# Designing a minibinder for a DUF5643 domain-containing protein from Bacillales

Target sequence: MRFTVEKIKLTPITTNITTQMVLTDNSKFTLSPLAMSVGVDMFDDQGNKLNLINGNGWNATDGSVQTMDLRYHPFEAVPKTITLKPYVRLYEENQMGVYQLDENNEPKIQYIPELEVTLPIN

Starting minibinder: SPYYAYPGADFEISGLTITVDGKSYEIEADGFDAEKVRYIQIDPKLTIIPIEFEDEDGNTRFYEKNIRN

All structures and effects on binding described here came from computational prediction, and none was measured in a laboratory.

## The paired strands and the patch around target Met36

The first variant swapped the binder's phenylalanine 62 to asparagine and lysine 65 to asparagine. Predicted binding was weaker, so the starting design remained the incumbent. Phe62, on a strand paired with the target's, had rested against target Pro33, Ala35, Met36, Gly57 and Asn59. Asn62 kept the backbone pairing and hydrogen-bonded to target Asn59, but retained only Met36 as a packing partner, probably a poor trade on this largely nonpolar patch. Position 65 stayed peripheral.

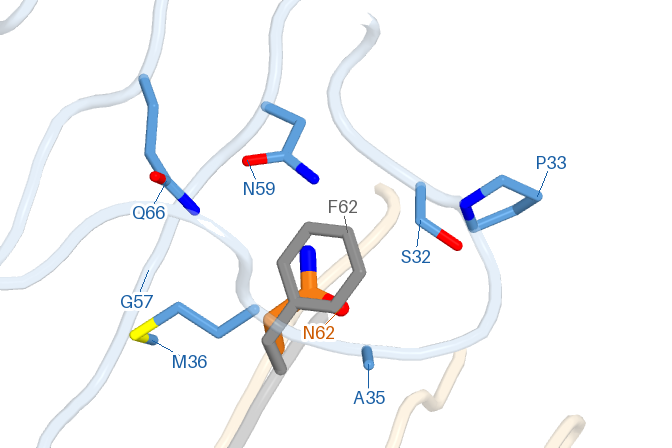
Phenylalanine 62 to asparagine near target Ala35, Met36 and Asn59, with the old side chain gray, the new one orange and target residues blue. Only one of the repeated predictions is pictured each time, with dashes for its possible hydrogen bonds; the description keeps to bonds found in a majority of the models.

Swapping proline 50 to leucine and phenylalanine 53 to tryptophan raised predicted affinity greatly, and this variant became the incumbent. Pro50 had touched only target Tyr99, whereas Leu50 also reached Met36 and Arg89. Leucine is longer and suits a strand better, which may explain the gain, although Trp53 could have helped without any lasting target contact. Binder Gln41 also gained hydrogen bonds to target Tyr91 and Gly97.

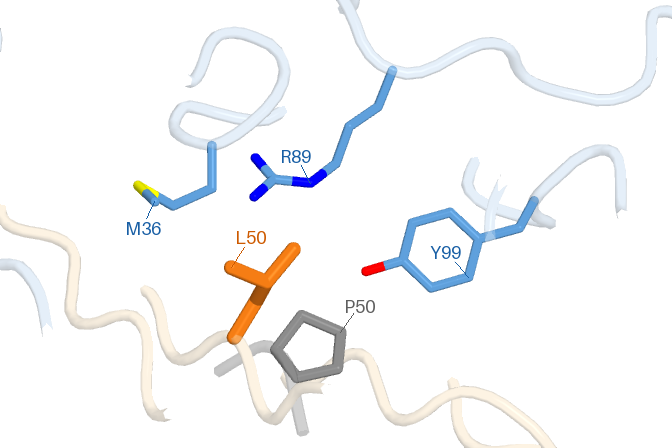
Proline 50 to leucine beside target Met36, Arg89 and Tyr99.

Next came glutamate 52 to tryptophan with tyrosine 63 to glutamine. The pair was inferior by the score and was dropped. Trp52 leaned on target Leu31, giving up glutamate's hydrogen bond to the target's Ala35 backbone. Gln63 bonded to target Asn56 but lost tyrosine's hold on Asn54. Binder Leu50 and Phe62 also slipped off target Met36.

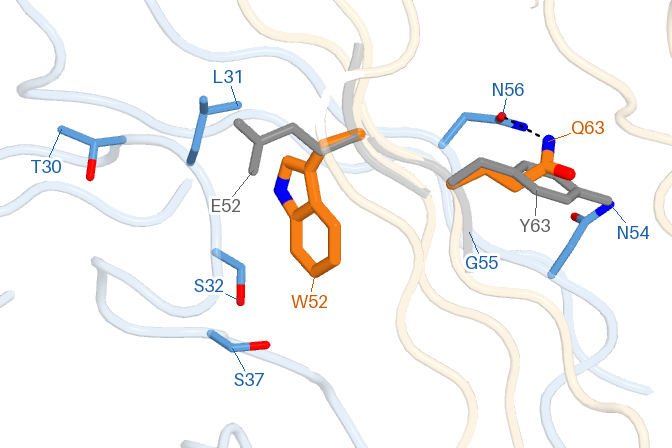
Glutamate 52 to tryptophan and tyrosine 63 to glutamine near target Leu31, Asn54 and Asn56.

## Around target Tyr99

Tyrosine 39 to isoleucine, together with aspartate 43 to serine, was predicted to weaken binding. Strand residue Tyr39 had lain against target Leu34, and loop residue Asp43 against target Tyr99 and Pro107. Neither smaller replacement kept those contacts. The binder shifted, and its Gln41 left target Tyr91, so the loss was hard to assign to either swap.

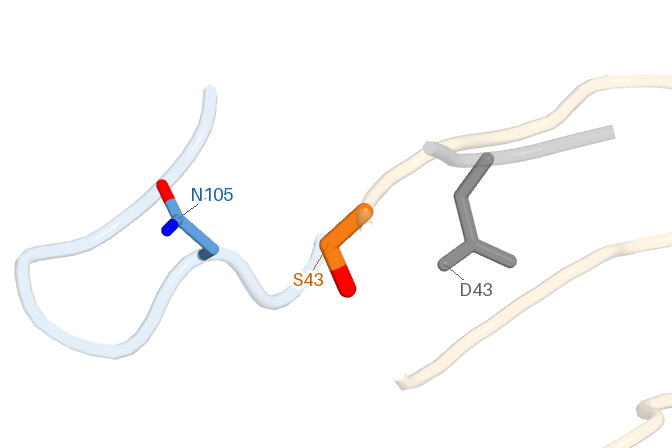
Aspartate 43 to serine near target Asn105, with the old binder overlaid on the new pose.

With isoleucine 48 swapped to valine and lysine 65 to arginine, predicted affinity was essentially unchanged, and the incumbent stayed. Both swaps preserved the chemistry of strand positions at the fringe of the interface. Residue 48 still only grazed target Arg89 and Tyr99, and residue 65 target Ile53 and Asn54.

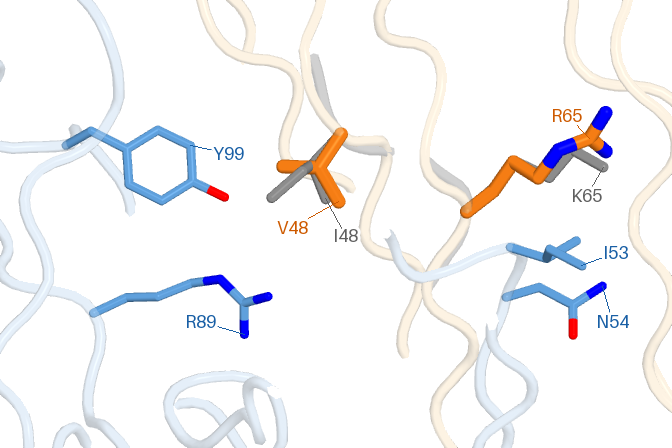
Isoleucine 48 to valine and lysine 65 to arginine near target Ile53, Asn54, Arg89 and Tyr99.

## The target strand from Asn54 to Trp58

A variant combining arginine 61 to asparagine with tyrosine 63 to methionine had lower predicted affinity. Arg61 had laid its long side chain against target Trp58, which asparagine scarcely reached. Methionine, lacking a ring and a hydroxyl, reproduced neither tyrosine's packing on target Asn54 and Asn56 nor its hydrogen bond to Asn54.

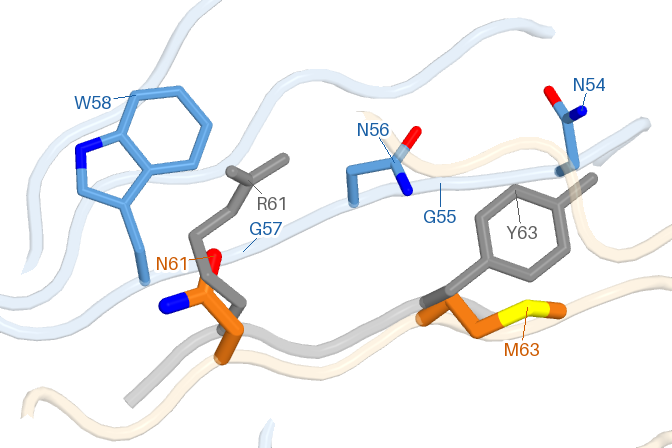
Arginine 61 to asparagine and tyrosine 63 to methionine along target Asn54 to Trp58.

When glutamate 28 was swapped to proline and tyrosine 63 to asparagine, predicted binding was much weaker. In its loop, Pro28 kept a backbone hydrogen bond to target Asn56 and touched Asn54, but could not replace the salt bridge to target Arg71. Asn63 hydrogen-bonded to target Asn54, Gly55 and Asn56, yet lost the ring's packing. The new bonds evidently did not make up for the combined losses.

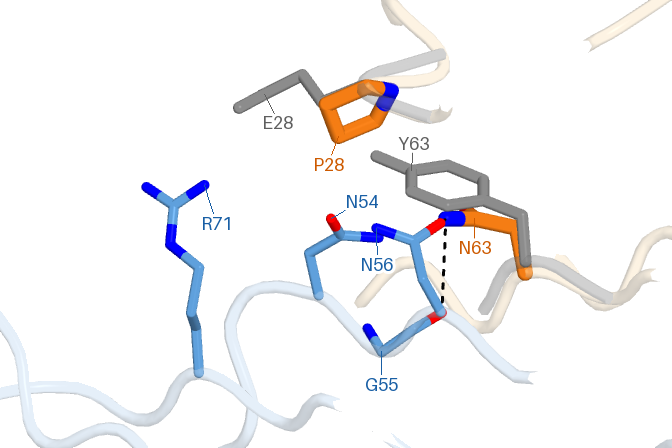
Glutamate 28 to proline and tyrosine 63 to asparagine near target Asn54, Asn56 and Arg71.

## From the flanks to target Arg89

Aspartate 43 to histidine plus asparagine 59 to tyrosine was inferior by the score. His43 no longer nestled against target Tyr99 and Pro107, and Tyr59 gave up asparagine's hydrogen bond to target Thr61. The larger rings found little to touch, and binder Gln41 again parted from target Tyr91.

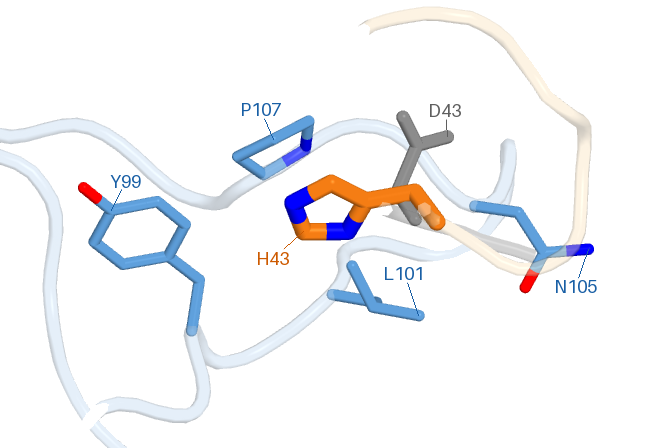
Aspartate 43 to histidine near target Tyr99, Leu101 and Pro107.

Swapping isoleucine 48 to glutamate and lysine 65 to leucine was predicted to strengthen binding, making this variant the incumbent. Where isoleucine had made only glancing contact, Glu48 formed a salt bridge with target Arg89 and a hydrogen bond with target Tyr99. A carboxylate complements both a positive charge and a hydroxyl, so it was the likelier contributor. Leu65 remained peripheral, though its effect was not isolated.

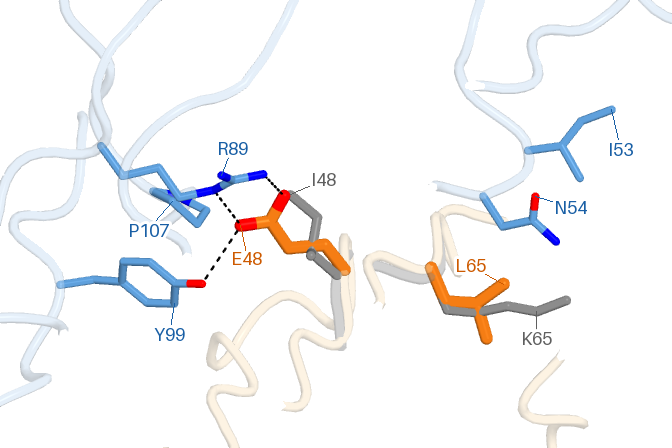
Isoleucine 48 to glutamate and lysine 65 to leucine near target Arg89, Tyr99, Ile53 and Asn54.

Phenylalanine 62 to leucine with glutamate 64 to leucine left predicted binding about level, and the incumbent was retained. Leu62 covered less than the ring had, but still met target Met36, Gly57 and Gln66. Leu64 exchanged a salt bridge to target Arg89 for nonpolar contact with Met68. Both kept their backbone pairing, and Glu48's own bridge to target Arg89 may have softened the lost charge.

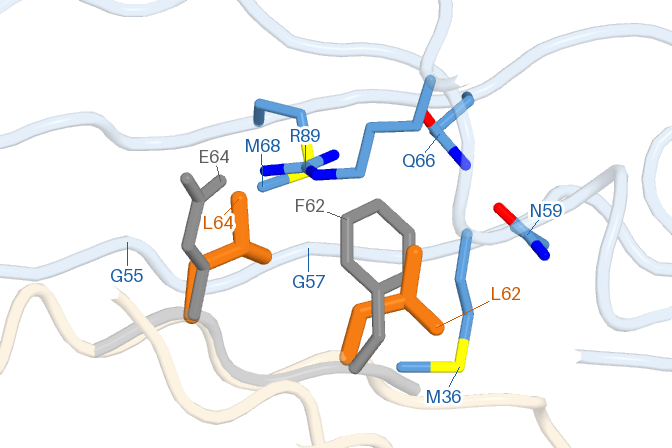
Phenylalanine 62 to leucine and glutamate 64 to leucine near target Met36, Gln66, Met68 and Arg89.

The next variant, glutamate 48 to leucine with arginine 61 to valine, showed weaker predicted binding. Leu48 touched target Arg89 but could form neither the salt bridge nor the hydrogen bond to target Tyr99. Val61 still met target Trp58 but lost arginine's hydrogen bond to the target's Gly57 backbone. The salt bridge from binder Glu28 to target Arg71 also disappeared.

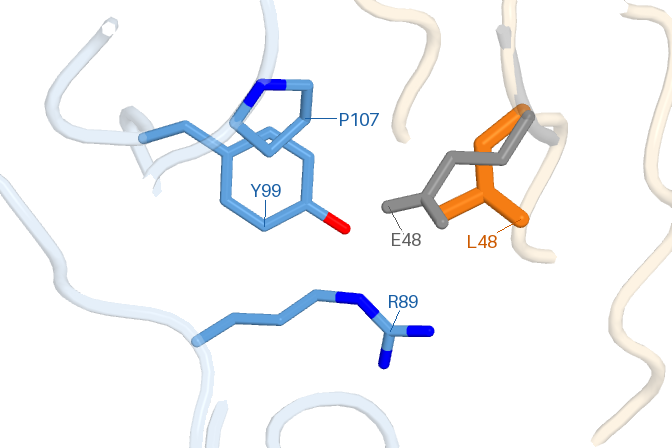
Glutamate 48 to leucine beside target Arg89 and Tyr99.

Predicted affinity fell steeply when glutamate 48 was swapped to proline and leucine 65 back to lysine. Pro48 lost both polar links to target Arg89 and Tyr99 and, having no backbone NH, may have disturbed its strand. Binder Gln41 lost its bonds to target Tyr91 and Gly97. Lysine had been tolerated at position 65 earlier, which made proline the likelier cause.

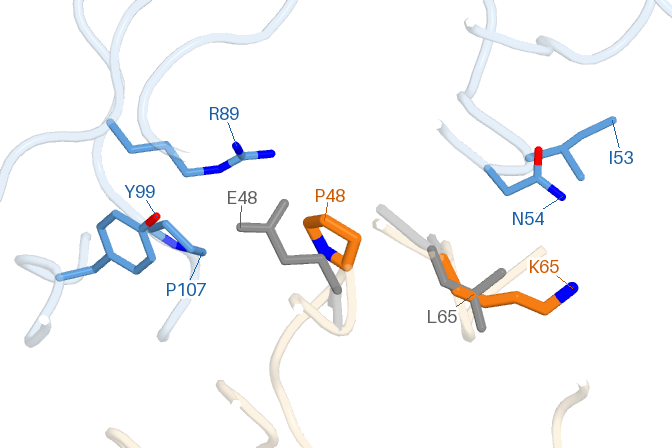
Glutamate 48 to proline and leucine 65 to lysine near target Arg89, Tyr99, Ile53 and Asn54.

## The binder's loops and neighboring strands

Aspartate 43 to serine returned, now with arginine 61 to leucine, and the variant was inferior by the score. This time serine preserved the contacts with target Tyr99 and Pro107. Leu61, like valine, kept target Trp58 but lost the bond to Gly57, and the bridge between binder Glu28 and target Arg71 broke again. That repetition suggested a role for Arg61 beyond packing.

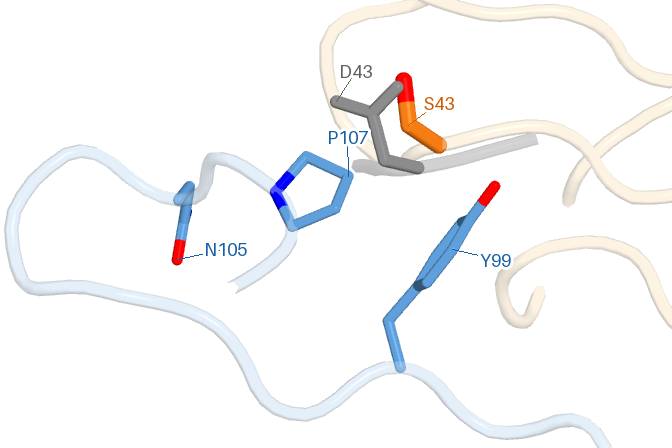
Aspartate 43 to serine beside target Tyr99, Asn105 and Pro107.

Glutamate 28 to proline and proline 44 to valine together lowered predicted affinity. Pro28 lost both the salt bridge to target Arg71 and the backbone bond to Asn56. Val44 drifted from target Leu101, where proline had rested. Each loop thus gave up a foothold, and either could have mattered.

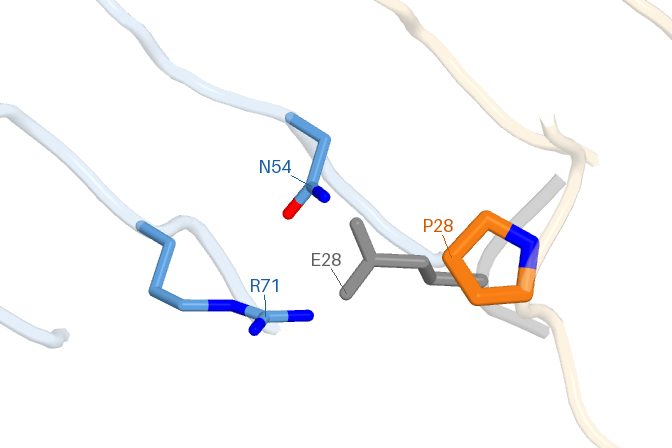
Glutamate 28 to proline near target Asn54 and Arg71.

Another variant swapped proline 44 to lysine and leucine 65 to proline. Its predicted binding was far weaker. Direct contacts explained little, since Lys44 still touched target Leu101 and position 65 stayed peripheral. However, Pro65 sat between binder Glu64 and Asn66, both backbone-paired with the target, and may have strained that strand. The loop may also have missed Pro44's rigidity.

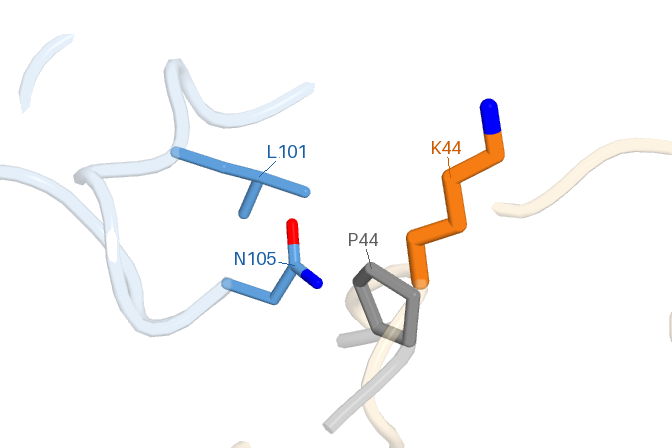
Proline 44 to lysine near target Leu101 and Asn105.

Leucine 50 to isoleucine with tyrosine 63 to methionine was predicted to weaken binding. Ile50 kept leucine's contacts with target Met36 and Arg89, whereas Met63 again lost the hydrogen bond to target Asn54 and the packing on Asn54 and Asn56. The missing tyrosine was the more plausible cause.

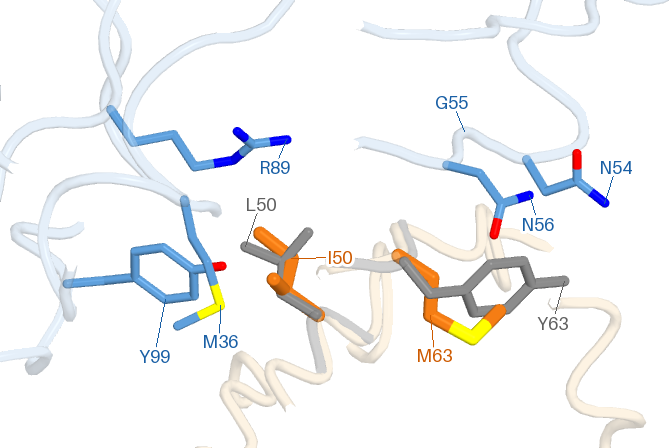
Leucine 50 to isoleucine and tyrosine 63 to methionine near target Met36, Arg89, Asn54 and Asn56.

## What this target wants from a binder

The best design carried Glu48, Leu50, Trp53 and Leu65. It was far superior to the start by the score, and its interface was predicted with confidence.

Final sequence: SPYYAYPGADFEISGLTITVDGKSYEIEADGFDAEKVRYIQIDPKLTEILIEWEDEDGNTRFYELNIRN

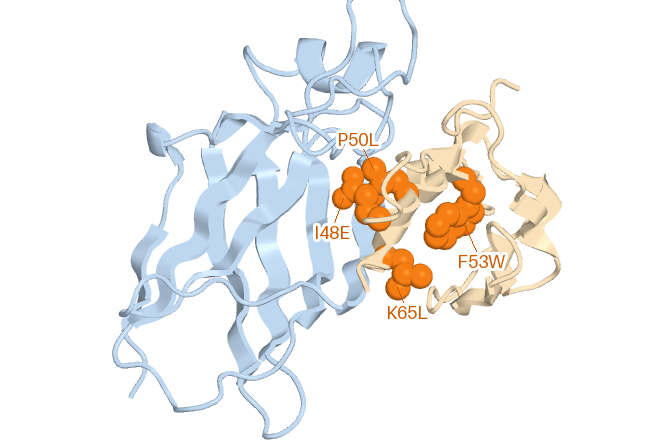
The final complex, with the target pale blue, the binder pale orange and side chains that differ from the start as orange spheres.

The predictions favored a binder strand paired, through positions 60, 62, 64 and 66, with the target's Ile53 to Asn59 stretch. Along it, they preferred arginine at 61 against target Trp58 and Gly57, a sizable nonpolar residue at 62 over target Met36, and tyrosine at 63 across target Asn54 and Asn56. Elsewhere they favored leucine at 50 against target Met36 and Arg89, glutamate at 48 for target Arg89 and Tyr99, and glutamate at 28 for target Arg71. Binder Gln41's contact with target Tyr91 also looked worth preserving.

They disfavored proline at 28, 48 or 65, a small polar residue at 62, and the tested replacements for Arg61, Tyr63, Asp43 and Pro44. Because every swap was made alongside another, these preferences remained inferences, firmest where they recurred with different partners.